Interviewer: The target is 8-oxo-dGTP diphosphatase from an unclassified Candidatus Omnitrophota bacterium, possibly just one domain of it.

Target sequence: MKPHLDVVAGLIKQGDKILISQRKENDTFGLLWEFPGGKIEEGESLEEALKREIKEELGVEIKSKKLIHTFEDETEKLKITVYLLEGEITKGKLQALECNNFAMVSLEKLKEFELAPVDKKILHFLQCNYKATPPEEN

Starting nanobody, numbered sequentially along the chain: QVQLVQSGGGLVQAGGSLRLSCAASVRDALVLRMGWYRQAPGKQRELVADITITGNTNYADSGKGRFTISRDNAKNTVYLQMNRLKPEDTAVYYCHALVNGVGLITAWGQGTQVTVSS

In silico complex, binder last:
């Protein structure tokens, strides 16, 4: 039975743009793009973990909102559940502190980025479920 | 605090079925994942199945195809339907839950005996 890892990821929006980050070359799935996030540390809620990861990786403060959906991924060694939280930047200027790069891109342009495996599932979910939302509300 | 109350279990002949239930009582928290582990005498506790708040399921190979997990989010209750039971399924079954409250909390139920006779 593989160990089970719980991780958080952020759908962090600013207007119609979505924040993505590029993994460092030496990381698992190096140089692939992802919805930013990471492992949940002992004692943290999902919201606390996302806030910490975004501050560490990208140098900004966020306000976490609701849990949007969960996604499953699996490697040879790990079973992974990703909890996707909605969020927004409240303070600071984006910096690539613990990632290779970042981008603020529309949902339409996300398909132009080479995403990590679970992040492709997230994109698919968003394309199927967020297209019905009126643009002026975002 | 999170409390898990299990029901179901008991003695059944091989080939039979049982349904386990587990209800979580929580305040101001989301129950992110619920499911069952089991422990037979002399063995380590092992995952049987779990299910996330959005309905994604995970099954251990031992019960795949015979066991079905489901949940009712309004009641914070998870169900395990166990069909075509075998003597090797005999174990104490423990409900577990991962709860997003003041932090992530893992909670365990009291355990219920499932005994499958040949």
């Amino acid at each position: 039975m593989k160990p089970h890892l719980d991780v958080v990821a952020g759908l962090i929006k600013q207007g119609d743009k979505i924040l993505i980050s590029q993994r460092k070359e030496n990381d698992t799935f190096g140089l692939l793009w992802e919805f930013p996030g990471g492992k949940i540390e002992e004692g943290e809620s999902l919201e606390e973990a996302l806030k910490r990861e975004i501050k560490e990786e990208l140098g900004v403060e966020i306000k976490s909102k609701k849990l949007i959906h969960t996604f499953e991924d699996e490697t040879e060694k790990l079973k992974i559940t990703v909890y996707l939280l909605e969020g927004e930047i409240t303070k600071g200027k984006l910096q690539a502190l613990e990632c290779n790069n970042f981008a603020m891109v529309s949902l339409e342009k996300l398909k132009e980025f080479e995403l990590a495996p679970v992040d492709k599932k997230i994109l698919h979910f968003l394309q199927c479920n967020y297209k019905a939302t009126p643009p002026e509300e975002n | 605090q999170v409390q898990l109350v299990q029901s179901g279990g008991g003695l059944v002949q091989a080939g039979g079925s049982l349904r386990l239930s587990c209800a979580a009582s929580v305040r101001d928290a989301l129950v992110l994942r619920m499911g069952w582990y089991r422990q037979a005498p002399g063995k380590q506790r092992e995952l049987v199945a779990d299910i996330t708040i959005t309905g994604n399921t995970n099954y251990a190979d031992s019960g795949k195809g015979r066991f079905t997990i489901s949940r009712d989010n309004a009641k914070n209750t998870v169900y395990l339907q166990m069909n075509r039971l075998k003597p090797e399924d005999t174990a104490v079954y423990y409900c577990h839950a991962l709860v997003n409250g003041v932090g992530l909390i893992t909670a365990w139920g009291q355990g219920t005996q499932v005994t499958v006779s040949s």

Designer: Every structure and outcome here is a computer prediction rather than a laboratory measurement.

Interviewer: The first trial pairs Leu32→Lys with Arg33→Lys in the binder's CDR1. What happens?

Designer: Computed binding goes down sharply against the starting design, which remains the reference. Leu32 lies against the target's Leu46 and Tyr83, while Arg33 rests on its His4 and forms a salt bridge with Asp6. The variant has no reliable pose. Lysine may put charge into a hydrophobic spot at 32 or lack arginine's geometry at 33, but the effects can't be separated.

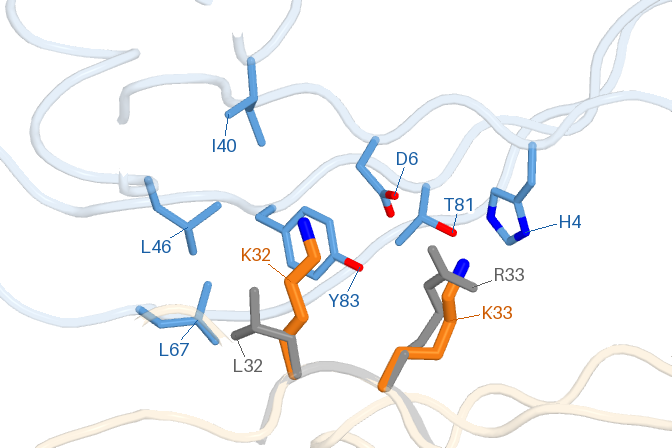
Leu32→Lys and Arg33→Lys laid onto the earlier pose, with old side chains gray, new ones orange and target residues, including Asp6, Leu46 and Tyr83, blue. Each close-up shows one of several predicted models, with close polar atoms joined by dashes; only those that persist from model to model count as bonds in the text.

Interviewer: What about Leu104→Ile in CDR3?

Designer: It is predicted to be neutral, so the reference stays. Isoleucine loses leucine's contact with the target's Ile40 but keeps the backbone hydrogen bond to Glu44. That bond needs no particular side chain, which may explain the tolerance.

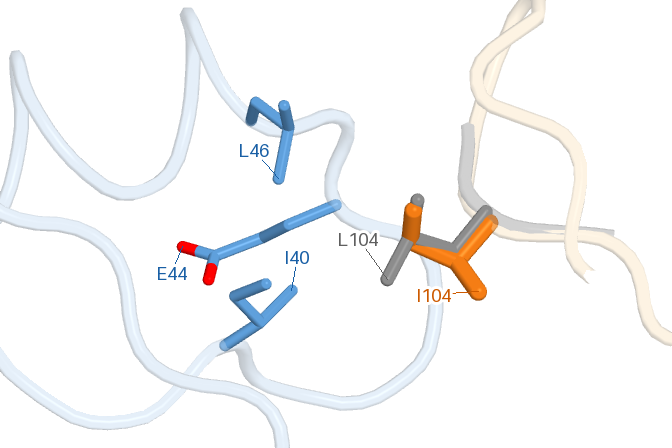
Leu104→Ile beside the target's Ile40, Glu44 and Leu46.

Interviewer: And Thr54→Ile, in CDR2?

Designer: Predicted affinity falls, and threonine stays. Thr54 touches the target's His69 and hydrogen-bonds to both the backbone and side chain of Thr70. Isoleucine fits against both residues but has no hydroxyl, so those bonds disappear. Packing alone seems a poor substitute on this strand.

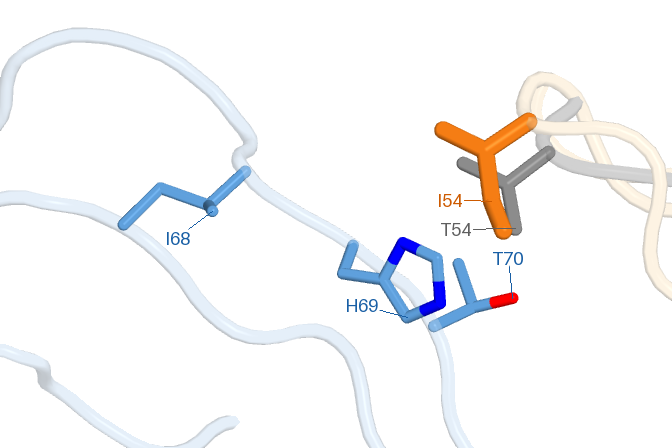
Thr54→Ile with the target's Ile68, His69 and Thr70.

Interviewer: What does Arg33→Met do?

Designer: Computed binding drops steeply, and the mutation is discarded. Methionine is long but uncharged, so it cannot replace the salt bridge to the target's Asp6. No dependable pose emerges, which makes the lost charge a likely cause rather than a demonstrated one.

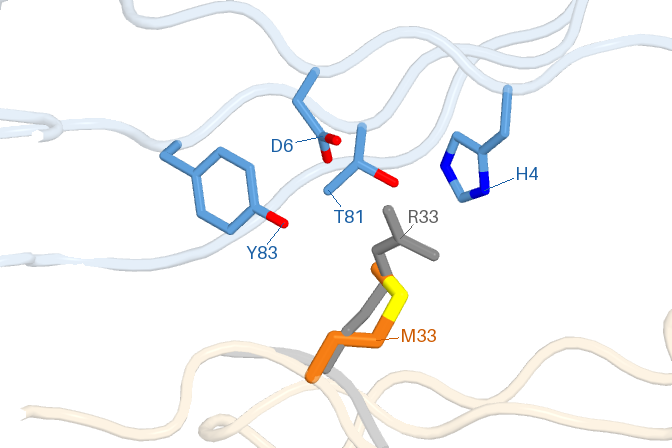
Arg33→Met near the target's His4, Asp6 and Tyr83.

Interviewer: How does Asn58→Arg fare in CDR2?

Designer: Predicted affinity holds level, and the reference keeps asparagine. Asn58 simply leans on the target's Lys79. Arginine retains that contact, reaches His4, hydrogen-bonds to it and to Thr81, and forms a salt bridge with Glu72. The contacts don't explain the flat result, though immobilizing a long side chain and stripping away its water may offset the gains.

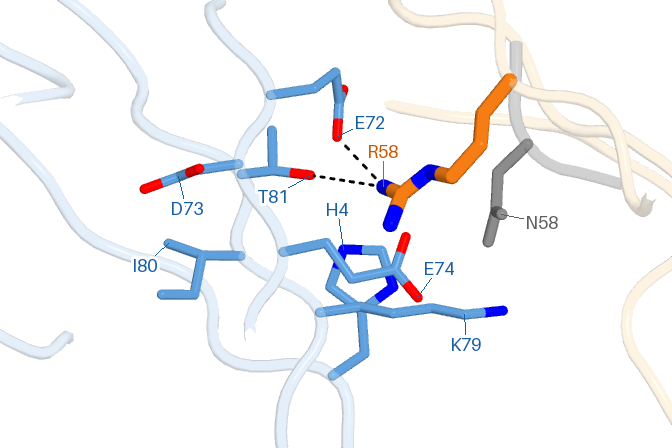
Asn58→Arg among the target's His4, Glu72, Lys79 and Thr81.

Interviewer: Staying in CDR2, what about Asp50→Tyr?

Designer: Computed binding goes up, making this the new reference. Aspartate only grazes the target's His4, whereas tyrosine lies against His4 and Glu72 and hydrogen-bonds to the glutamate. The ring plausibly fills a gap while presenting a hydroxyl to the acid. Elsewhere, the binder's Leu47 meets the target's Lys79, and its Asn56 loses a bond to the backbone of the target's Thr70.

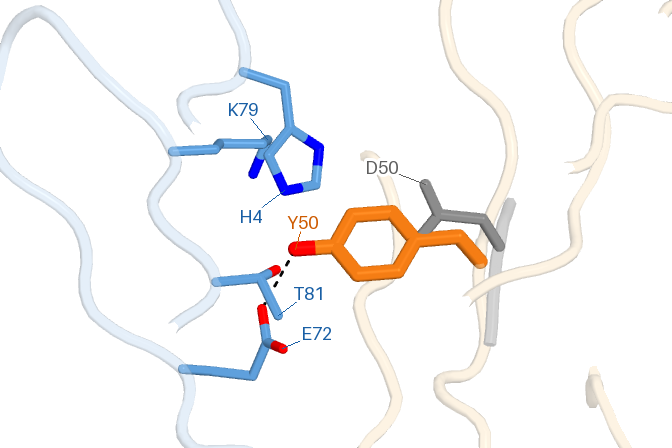
Asp50→Tyr with the target's His4, Glu72, Lys79 and Thr81.

Interviewer: What comes of Gly103→Met in CDR3?

Designer: Predicted affinity rises, and Met103 joins the reference. Glycine makes only faint contact with the target's Gly43, Glu44, Ser45 and Glu48. Methionine settles against Gly43, where the absence of a side chain probably leaves loop backbone open for it to cover. Replacing glycine might also steady CDR3.

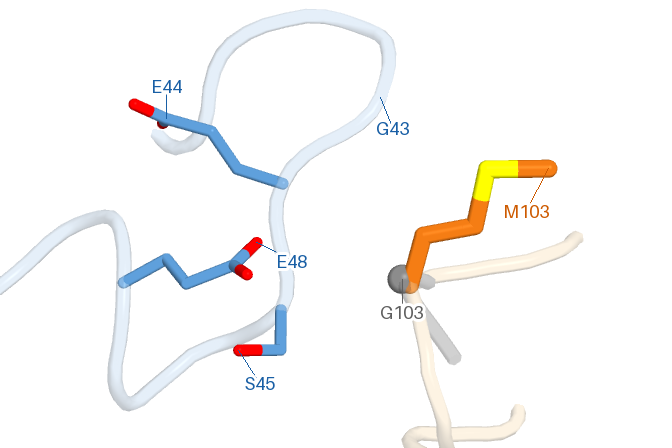
Gly103→Met beside the target's Gly43, Glu44, Ser45 and Glu48.

Interviewer: And Arg33→Ser?

Designer: That is predicted to be strongly deleterious, so arginine stays. In the reference it hydrogen-bonds to the target's His4 as well as resting on it and pairing with Asp6. The serine variant yields no trustworthy pose. Serine is polar but short and uncharged, so together with methionine it suggests that neither polarity nor length is enough.

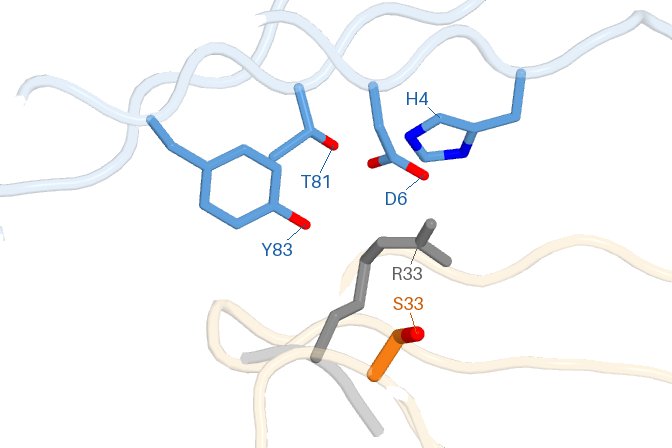
Arg33→Ser near the target's His4, Asp6 and Tyr83.

Interviewer: What happens with Tyr50→Asp, restoring the original residue?

Designer: Computed binding is essentially unchanged, and the reference keeps tyrosine. Aspartate gives up the Glu72 contacts and again only brushes the target's His4, to which the binder's Arg33 loses its hydrogen bond. Meanwhile, the binder's Leu30 and Asn58 pick up the target's Leu67 and Lys79, respectively. These may compensate, but tyrosine's earlier advantage isn't evident with Met103 present.

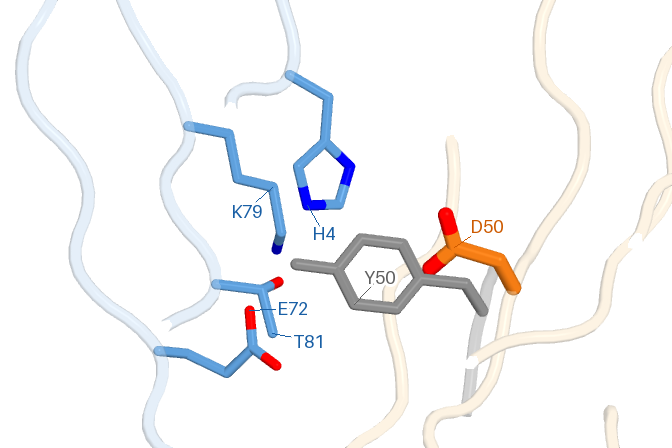
Tyr50→Asp with the target's His4, Glu72 and Lys79.

Interviewer: And Tyr50→Arg?

Designer: Predicted affinity falls a long way, and tyrosine remains. Arginine touches and hydrogen-bonds to the target's His4 but abandons Glu72, and the binder's Leu98 comes off the target's Asp6. Losing Glu72 can't be the whole reason, since aspartate loses it too. Another positive charge near the binder's Arg33 and the target's Lys79 may be the problem.

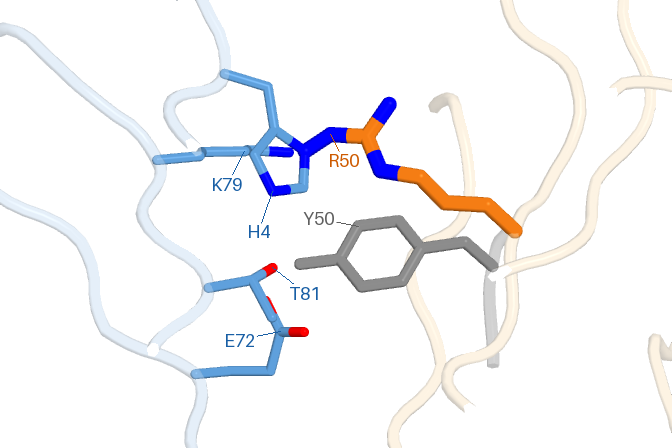
Tyr50→Arg with the target's His4, Glu72 and Lys79.

Interviewer: How about Leu98→Phe in CDR3?

Designer: Computed binding goes down, so the reference is unchanged. Leucine sits against the target's Asp6. Phenylalanine keeps that contact and adds Tyr83, and the binder's Leu104 gains the target's Ser45. However, the binder's Arg33 loses its hydrogen bond to the target's His4. The ring may crowd the arginine, though that bond also vanishes in the neutral Tyr50→Asp trial, so the explanation is incomplete.

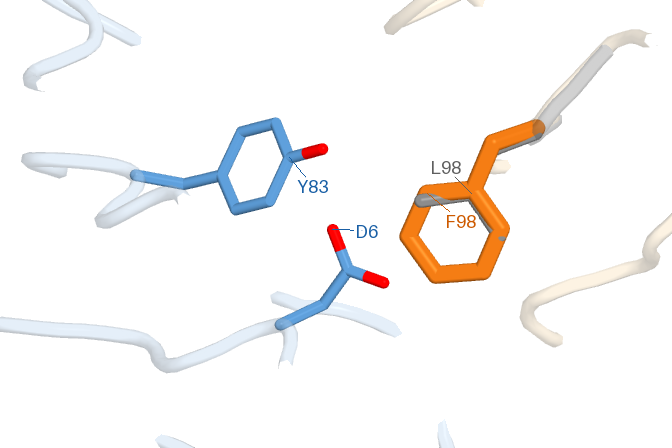
Leu98→Phe beside the target's Asp6 and Tyr83.

Interviewer: What does Thr54→Ser do?

Designer: It is predicted to be beneficial and is carried forward. Serine lies against the target's His69 and Thr70 and keeps the hydrogen bond to the Thr70 backbone, while losing the one to its side chain. Given the isoleucine result, the position seems to want a hydroxyl, and shedding the methyl may allow a closer fit.

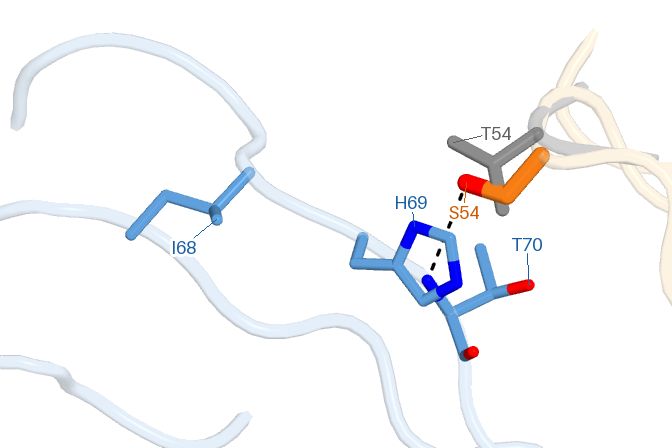
Thr54→Ser with the target's Ile68, His69 and Thr70.

Interviewer: And Val102→Asp in CDR3?

Designer: Predicted affinity stays about the same, and valine is retained. Either residue only skims the target's Ser45 and Glu48, so the new charge probably stays in water. The binder's Arg33 loses its bond to the target's His4, and its Leu47 slips off Lys79, at no clear cost.

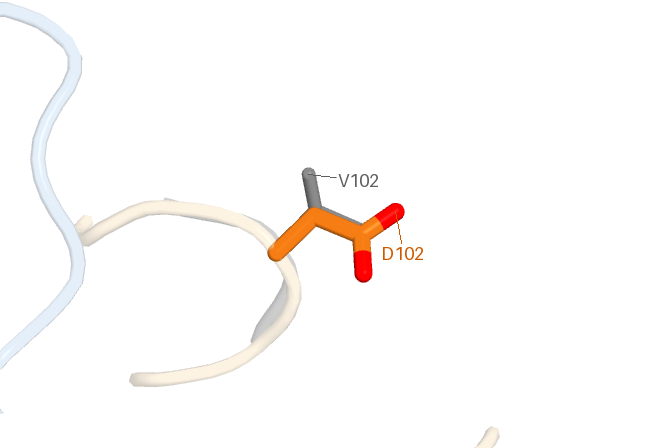
Val102→Asp, with no target residue close enough to be drawn.

Interviewer: What about Asn100→Trp, in the same loop?

Designer: Computed binding plunges, and the mutation is dropped. Asn100 nestles against the target's Leu46 and hydrogen-bonds to its backbone and to Glu47, at the start of a helix. Tryptophan gives no reliable pose. Its bulky ring probably can't fit there or reproduce the small amide's bonding.

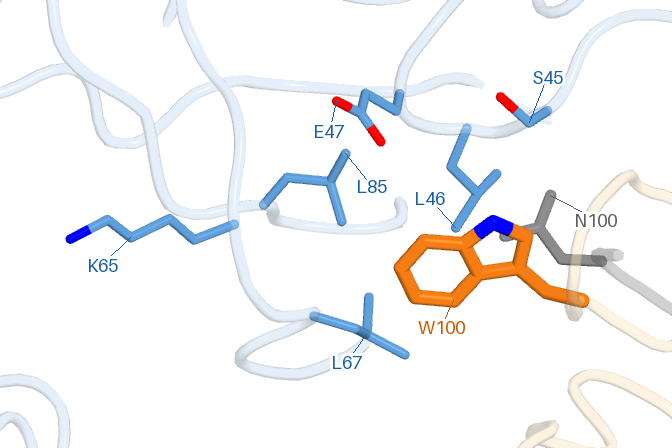
Asn100→Trp near the target's Ser45, Leu46 and Glu47.

Interviewer: How do Leu104→Val and Thr106→His fare together in CDR3?

Designer: Predicted affinity rises, and both enter the reference. Valine keeps leucine's contact with the target's Ile40 and the backbone bond to Glu44, and it also meets Ser45 and Leu46. Thr106 has no consistent target contact, and histidine only just reaches Asp6. A snugger fit at 104 is plausible, but neither mutation is tested alone, so the credit stays with the pair.

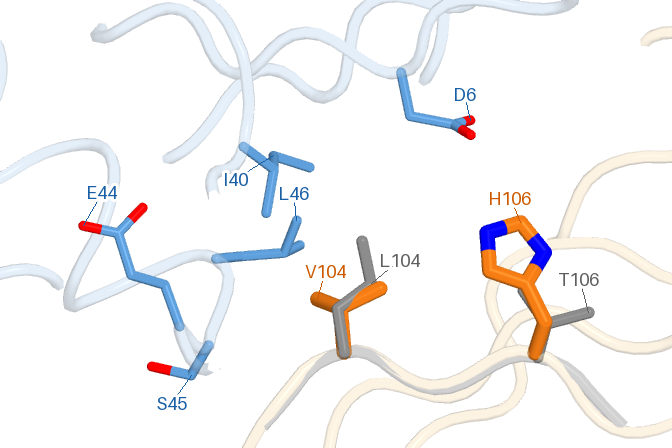
Leu104→Val and Thr106→His with the target's Asp6, Ile40, Glu44, Ser45 and Leu46.

Interviewer: And Leu32→Ser in CDR1 with Asn100→Ile in CDR3?

Designer: The pair is predicted to be severely deleterious, and neither is kept. Serine touches and hydrogen-bonds to the target's Tyr83 but loses leucine's contact with Leu46. Isoleucine rests on Leu46 and Tyr83, without asparagine's bonds to the Leu46 backbone and Glu47.

The binder also shifts. Its Leu47 meets the target's Met1, Tyr50 bonds to His4, and Thr52 bonds to Glu72. In exchange, its Leu30 leaves the target's Leu67, and Arg33 loses its bonds to His4 and Tyr83. Exchanging the polar and hydrophobic roles of 32 and 100 appears to unsettle the interface, though either mutation could dominate.

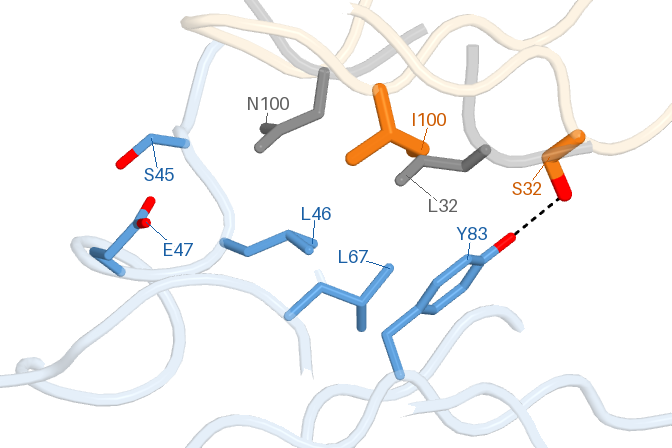
Leu32→Ser and Asn100→Ile with the target's Leu46, Glu47, Leu67 and Tyr83.

Interviewer: Which design comes out best overall?

Designer: The one carrying Asp50→Tyr, Thr54→Ser, Gly103→Met, Leu104→Val and Thr106→His. Its predicted affinity is far above that of the start, and its interface is modelled with confidence.

Final sequence: QVQLVQSGGGLVQAGGSLRLSCAASVRDALVLRMGWYRQAPGKQRELVAYITISGNTNYADSGKGRFTISRDNAKNTVYLQMNRLKPEDTAVYYCHALVNGVMVIHAWGQGTQVTVSS

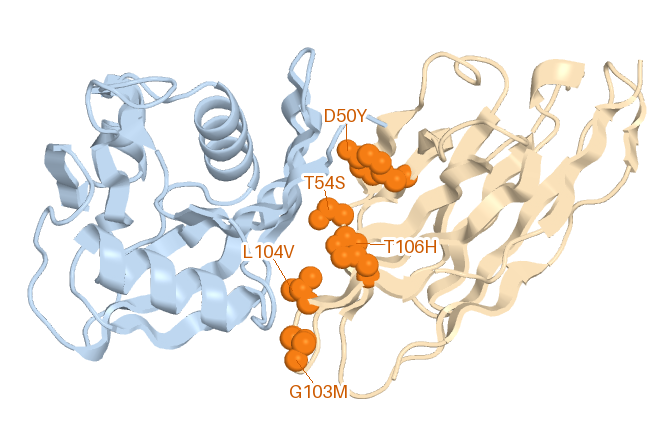
The whole final complex, with the target pale blue, the binder pale orange and side chains that differ from the start as orange spheres.

Interviewer: So what does this target want from a binder?

Designer: The predictions favor keeping arginine at binder position 33, facing the target's Asp6 and His4, and asparagine at 100, bonded to the start of its Leu46 helix. Leucine at 32 covers the target's Leu46 and Tyr83, though it is only ever changed alongside another residue.

In CDR2, they favor a small hydroxyl at 54, ideally serine, with the binder's Thr52 and Asn56 also bonding to the target's Thr70. Tyrosine suits 50, although its edge over aspartate depends on the background. In CDR3, they favor leucine at 98, methionine at 103 over the target's Gly43, and an aliphatic residue at 104 with its backbone bonded to Glu44, best seen as valine paired with His106.

They argue against replacing Arg33, and against arginine at 50, isoleucine at 54 and aromatic bulk at 98 or 100. Positions 58 and 102 tolerate the charges tried but gain nothing, and additional contacts alone don't ensure higher predicted affinity.